# Design review: a nanobody against a bacterial phosphoesterase

Target, a bacterial phosphoesterase: MMRIGVLSDTHNNLPDSIPALFDGVDLILHAGDIESPQLLMRLQKVAPVIAVRGNMDPPFTPDPLPRFRMVPLEGKRVLVTHRVGNPKHPPRLLKERLQQVRPDVVVFGHTHHPCNERIGGILFFNPGTAGNMRDGRSLSVGFLEIDDGDIHGGVVYLDRHERF

Starting nanobody, numbered sequentially like the target: QVQLQESGGGLVQPGGSLTLSCAASGYNFSLYDAGWFRQAPGKENEGVAAIEDDGDTTTYADSVKGRFTISRDNAKDTVYLRMNSLKPEDTAIYYCASSQDIYRPRKVESYWGQGTQVTVSS

The predicted pose of the binder on its target:
Amino acid sequence: MMRIGVLSDTHNNLPDSIPALFDGVDLILHAGDIESPQLLMRLQKVAPVIAVRGNMDPPFTPDPLPRFRMVPLEGKRVLVTHRVGNPKHPPRLLKERLQQVRPDVVVFGHTHHPCNERIGGILFFNPGTAGNMRDGRSLSVGFLEIDDGDIHGGVVYLDRHERF
Amino acid sequence: QVQLQESGGGLVQPGGSLTLSCAASGYNFSLYDAGWFRQAPGKENEGVAAIEDDGDTTTYADSVKGRFTISRDNAKDTVYLRMNSLKPEDTAIYYCASSQDIYRPRKVESYWGQGTQVTVSS
Repeated sequence: MMRIGVLSDTHNNLPDSIPALFDGVDLILHAGDIESPQLLMRLQKVAPVIAVRGNMDPPFTPDPLPRFRMVPLEGKRVLVTHRVGNPKHPPRLLKERLQQVRPDVVVFGHTHHPCNERIGGILFFNPGTAGNMRDGRSLSVGFLEIDDGDIHGGVVYLDRHERF
Repeated sequence: QVQLQESGGGLVQPGGSLTLSCAASGYNFSLYDAGWFRQAPGKENEGVAAIEDDGDTTTYADSVKGRFTISRDNAKDTVYLRMNSLKPEDTAIYYCASSQDIYRPRKVESYWGQGTQVTVSS
């Protein structure tokens, strides 16, 4: 079993509870709008981090984050990208990449709204926003688990009380 | 074959305006991001502005924000850079680029124009 921490749209705010929630994961995926390299460094202390660029991330840096990442994980093909538009009617570039890559999962962000839906045999997974409460949404993160050839996701909201 | 052809460069006084155009041919332009890069004498190539394939997502270098506007017309396979309030430091050769990832144009499939000179001089 492989367990993956998933977050997005931190917008230079990483609540301290998130590193603890991700303790023991094998990998962290960040779907963009990070805005701070120090935020990635804090996550890297927990597990290896794979990140993509969101629309609020600085452009034209010496070592820019990619717009897309395809990540092979335990026989599954995970495509990470910040914007997908409407998953039932994706933008042209994404549609071409879906046909070429044939991913099992698309991990995305941007909308700040969690998504955990299978469409056309592909799991579309958005962990929600981990750091931006401007639109009144609760903060959240996600997990992907790969077990015995299956992959599934879950969303965890940060406004819940933690108990030991 | 794939071609990107810039036009609209020239000599302009400080505070003036220019609009650069880049006509694309030989590929499906609408599936690619587009952008403008520039190289001043003795300096490295730098990103100026980018517009993603959706036509709505734009980004700008800090040095040009509020003065430059990128746009695209996928029906005409063309990307534009409207440059206002030009300064001497904007003097450079401007290159059009089209890419599968405009923020990492040297890491992915990308096409480049030959460049057009913009000179801002008193």

All structures and outcomes here are predictions, obtained by evaluating computer-modelled interfaces, and none was measured.

## T57Q

Swapping the binder's CDR2 residue T57 for glutamine was predicted to be harmless. Threonine had only grazed target R83, whereas the longer glutamine lay against both R83 and N55. Binder E52 and D56 gained salt bridges to R83, and binder Y103 a hydrogen bond to target R53. These additions brought no clear benefit, and the starting design remained the parent sequence.

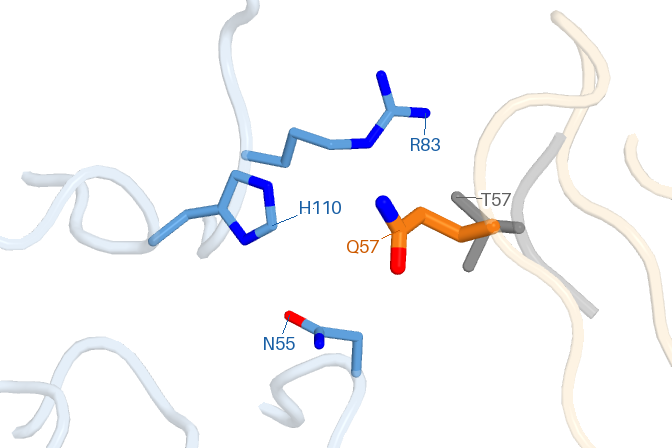
T57Q beside target N55, R83 and H110, with the old side chain gray, the new one orange and target residues blue. These views use one predicted model apiece and draw its polar contacts as dashes; the text follows the consensus of the predictions, so the two can differ.

## S30Y and R104Y

This pair was also predicted to be harmless. In CDR1, tyrosine traded serine's hydrogen bond to target R92 for side-chain packing. In CDR3, tyrosine rested on target P64 and P66, as arginine had. The swaps could each have been neutral or could have offset one another. Neither was kept.

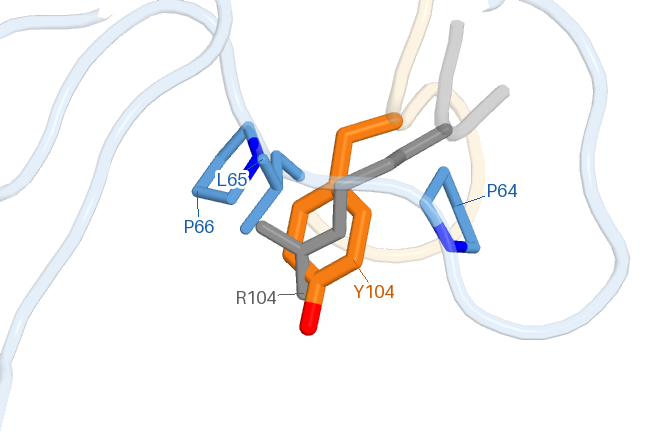
R104Y with target P64, L65 and P66.

## D53T and Q100R

The candidate carrying these swaps was predicted to be harmful to binding. Binder D53 in CDR2 had formed a salt bridge with target R67 and leaned on L93, but threonine only brushed R83. In CDR3, Q100 had been at the fringe of target F68 and R97, while arginine hydrogen-bonded to N55 and touched M56. The nanobody had adopted a different pose, possibly because it had lost an acid and gained a base opposite an arginine-rich surface. The parent sequence stayed.

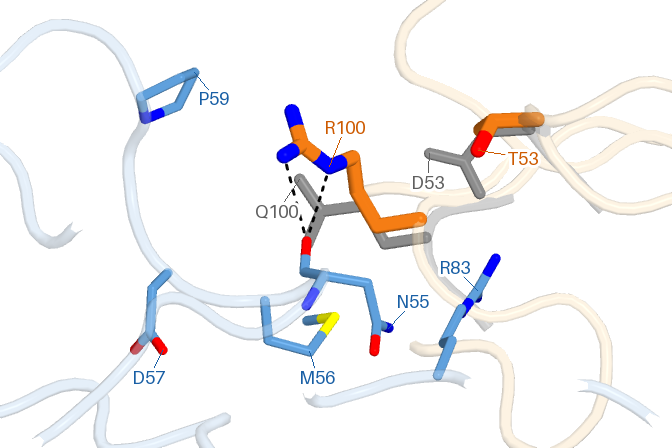
Q100R and D53T near target N55, M56, D57, P59 and R83, with the old binder laid onto the new pose.

## L31M and D33S

Together, these CDR1 swaps were predicted to be harmful. Methionine preserved leucine's contact with target E96, but serine offered target R67 only a hydrogen bond where aspartate had made a salt bridge. The missing charge was the likelier cause, although neither swap was tested alone. Both were dropped.

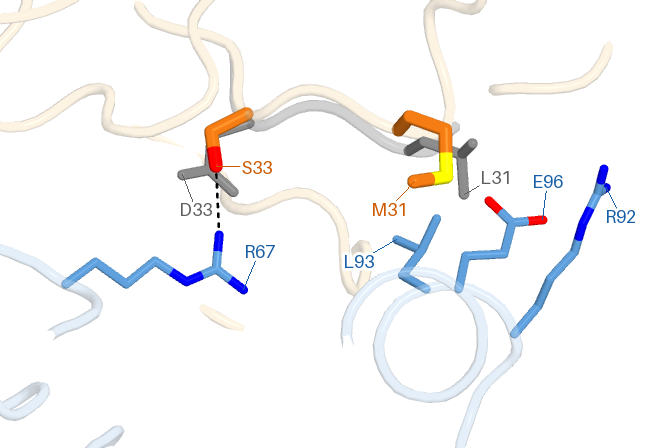
L31M and D33S with target R67, R92, L93 and E96.

## Y103Q

Glutamine at this CDR3 position was predicted to be helpful. It kept tyrosine's contacts with target R53 and P59 and added a hydrogen bond to the backbone of F60. Binder D101 also gained a salt bridge to R53. A slimmer, flexible amide may have reached a backbone group that the rigid ring could not. This candidate became the parent sequence.

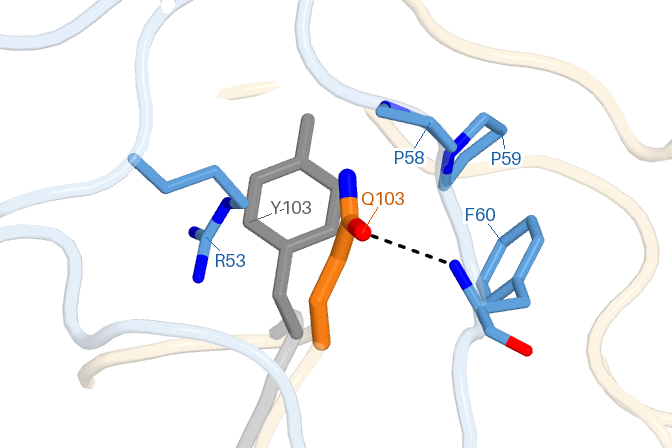
Y103Q with target R53, P58, P59 and F60.

## L31Y and D33E

The prediction for these CDR1 swaps was that they would be helpful. Leucine had touched target R92 in the parent sequence, and the broader tyrosine spanned both R92 and E96. Glutamate maintained the salt bridge to target R67. Binder Q100 also settled against target L93 and hydrogen-bonded to E96. Fuller coverage of this helix with the acid preserved was a plausible explanation, but the credit could not be divided. Both swaps were carried forward.

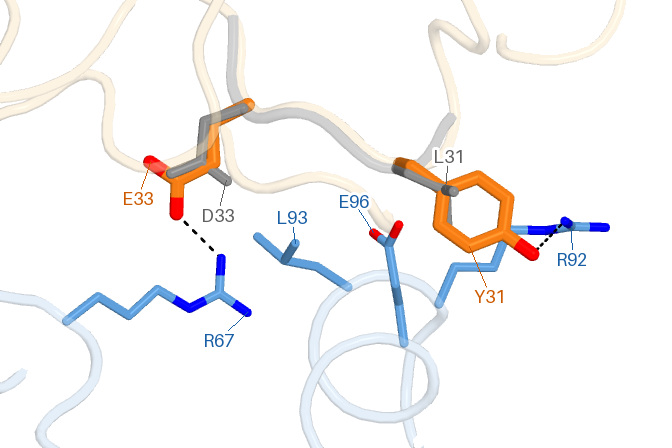
L31Y and D33E with target R67, R92, L93 and E96.

## E33K

Reversing the charge at binder position 33 was predicted to be very harmful. Glutamate had paired with target R67, and with lysine the nanobody could not be placed reliably on the target. Repulsion from that arginine was the natural inference, consistent with the earlier serine candidate. The parent sequence kept E33.

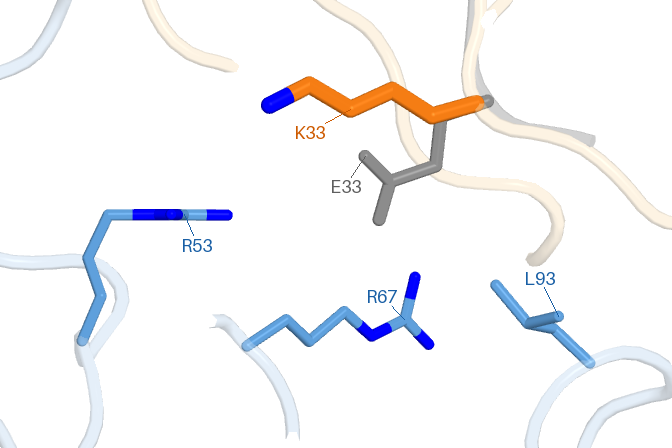
E33K near target R53, R67 and L93, with the variant laid onto the earlier design's pose.

## D53N and D101R

This combination was predicted to be severely harmful. Binder D53 had made a salt bridge to target R67 and contacted L93, including its backbone. Binder D101 had paired with target R53 and hydrogen-bonded to the R67 backbone. The candidate yielded no trustworthy binding geometry. Neutralizing one acid and reversing another probably undid the charge match, though their separate costs remained unknown. Both aspartates were retained.

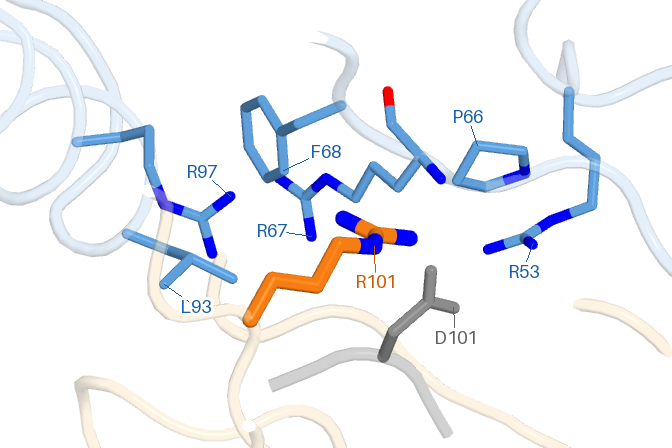
D101R near target R53, P66, R67, F68, L93 and R97, with the variant laid onto the earlier design's pose.

## E52D and R104A

Shortening these side chains, in CDR2 and CDR3 respectively, was predicted to be harmful. Binder E52 had bridged target R67 and R83, but aspartate reached only R83. Alanine touched target P64 and gave up arginine's contact with P66. The bond from binder Q100 to target E96 also disappeared, and a new salt bridge from binder K107 to target D63 did not compensate. Lost reach at either site could have been responsible, and the candidate was set aside.

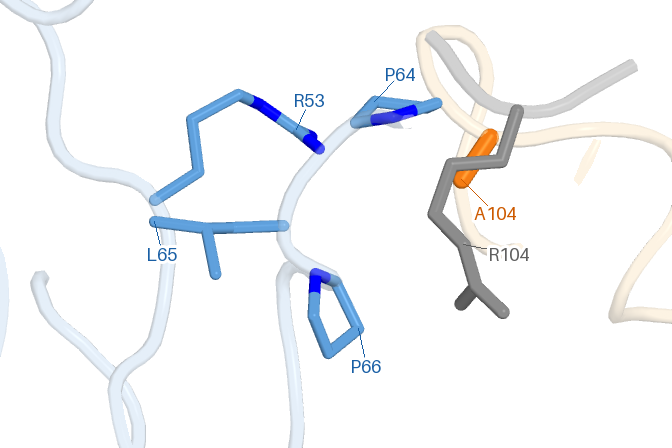
R104A with target R53, P64, L65 and P66.

## Q100D

An added acid in CDR3 was predicted to be harmful. Glutamine had lain against target L93 and hydrogen-bonded to E96, and aspartate exchanged these contacts for a salt bridge to R97. Binder R104 gained a hydrogen bond to the target P64 backbone, but binder A50 lost touch with target F60. Proximity to the acidic E96 may have counted against aspartate, so negative charge seemed useful only where well placed. Q100 stayed.

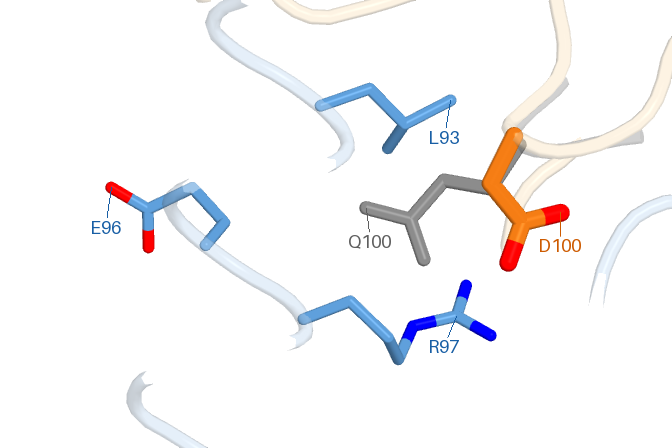
Q100D with target L93, E96 and R97.

## Q103Y

Restoring the original tyrosine was predicted to be strongly harmful. The ring touched target R53, P59, F60 and P64, a wider area than glutamine had covered. However, the hydrogen bond to the F60 backbone vanished, as did binder A50's contact with F60. With the earlier Y103Q result, this suggested that a well-placed polar bond mattered more here than bulk. Glutamine was retained.

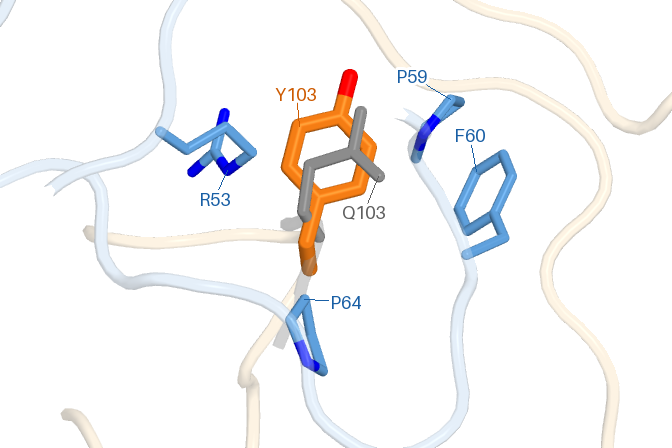
Q103Y with target R53, P59, F60 and P64.

## A50Q

Enlarging this CDR2 residue was predicted to be harmful. Alanine had sat against target F60, whereas glutamine made only glancing contact with F60 and R53. Binder Q100 also lost its bond to target E96. A small nonpolar side chain probably suited the phenyl ring better than a long polar one, and the parent sequence was unchanged.

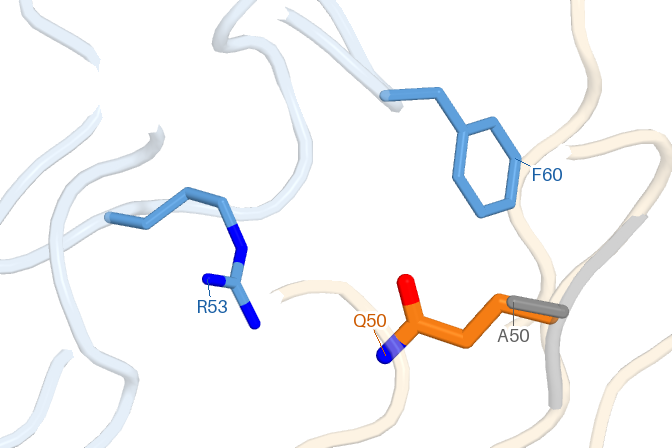
A50Q with target R53 and F60.

## T57I

Isoleucine at binder position 57 was predicted to be helpful. It replaced threonine's hydrogen bond to target R83 with packing against N55 and R83. Binder D56 gained a salt bridge to R83 and binder Q103 reached target P64, although binder Q100 lost its bond to target E96. Glutamine had touched the same residues without benefit in an earlier parent sequence, so isoleucine's compact, nonpolar shape may have made the difference. The swap entered the parent sequence.

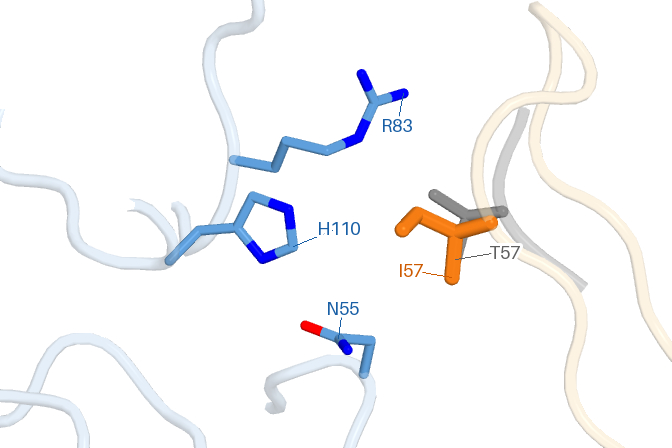
T57I with target N55, R83 and H110.

## S30T and R104Y

These two swaps were predicted to be harmful as a pair. Threonine kept serine's hydrogen bond to target R92. Tyrosine still covered target P64 and P66 and added a hydrogen bond to the P64 backbone, but binder Q103 lost contact with P64. That disturbance may have contributed, although the contacts changed too little to explain the result well. Neither swap was adopted.

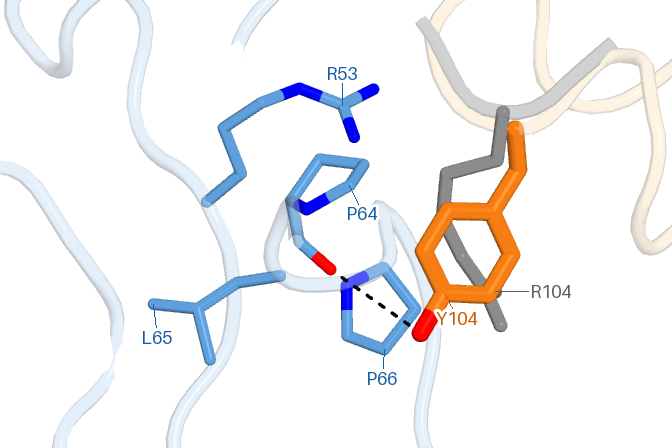
R104Y with target R53, P64, L65 and P66.

## E52R

Arginine at this CDR2 position was predicted to be highly harmful. Binder E52 had formed salt bridges with target R67 and R83, and the candidate had no dependable modelled pose. A positive charge between those arginines would presumably repel both. E52 was kept.

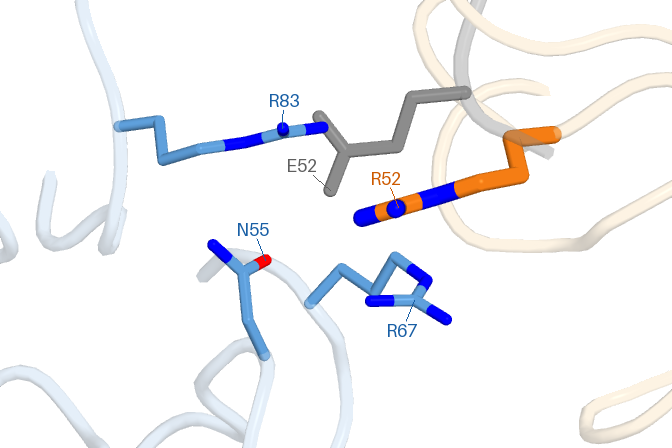
E52R near target N55, R67 and R83, with the variant laid onto the earlier design's pose.

## R104Y

On its own, this swap was predicted to be very harmful. Tyrosine again lay against target P64 and P66, but binder T59 lost target P59 and binder Q103 lost target P64. The ring may have unsettled neighboring contacts in this parent sequence. Because it had been tolerated alongside S30Y in the starting design, its cost apparently depended on the rest of the binder. R104 remained.

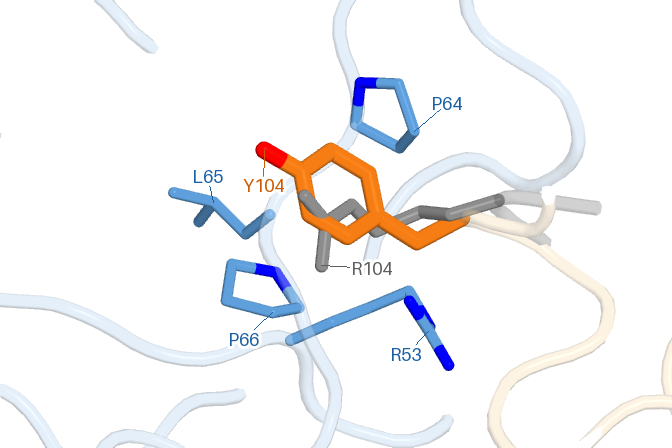
R104Y with target R53, P64, L65 and P66.

## The final design and what the target favors

The best design came from the T57I candidate and carried L31Y, D33E, T57I and Y103Q. It was predicted to bind far better than the start, with a confidently modelled interface.

Final sequence: QVQLQESGGGLVQPGGSLTLSCAASGYNFSYYEAGWFRQAPGKENEGVAAIEDDGDITTYADSVKGRFTISRDNAKDTVYLRMNSLKPEDTAIYYCASSQDIQRPRKVESYWGQGTQVTVSS

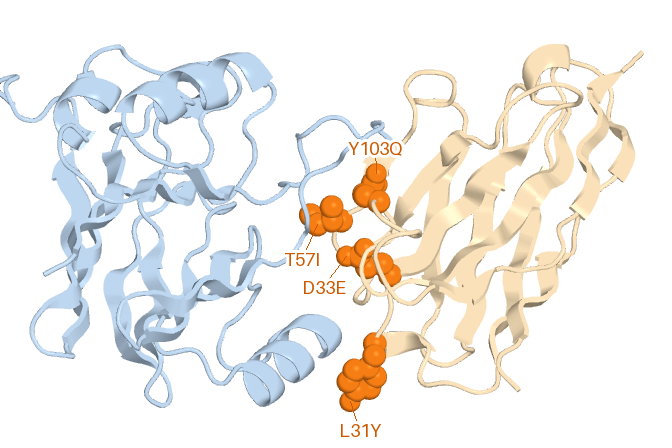
The whole final complex, with the target pale blue, the binder pale orange and the side chains that differ from the start as orange spheres.

The predictions favored a binder that met the target's loop arginines with acids. Binder E33, E52 and D53 surrounded target R67, binder E52, D54 and D56 engaged target R83, and binder D101 paired with target R53. Single swaps to a base at 33 or 52 were severely penalized, while the evidence for 53 and 101 came only from paired swaps.

Around those charges, the predictions favored close fit. Target F60 was met by binder framework residue F37, a small A50 and a glutamine at 103 that could bond to its backbone. Binder T59 and R104 covered the nearby target prolines, and nonpolar I57 suited target N55 and R83. On the target helix, binder S30 bonded to R92, and Y31, favored together with E33, spanned R92 and E96.

The predictions argued against removing or reversing the acids facing target R67, adding an acid at binder position 100, or placing a long polar side chain at 50. They also disfavored tyrosine at 103 and, in the improved binder, at 104. New contacts alone did not guarantee a better predicted design, particularly when existing ones nearby were lost.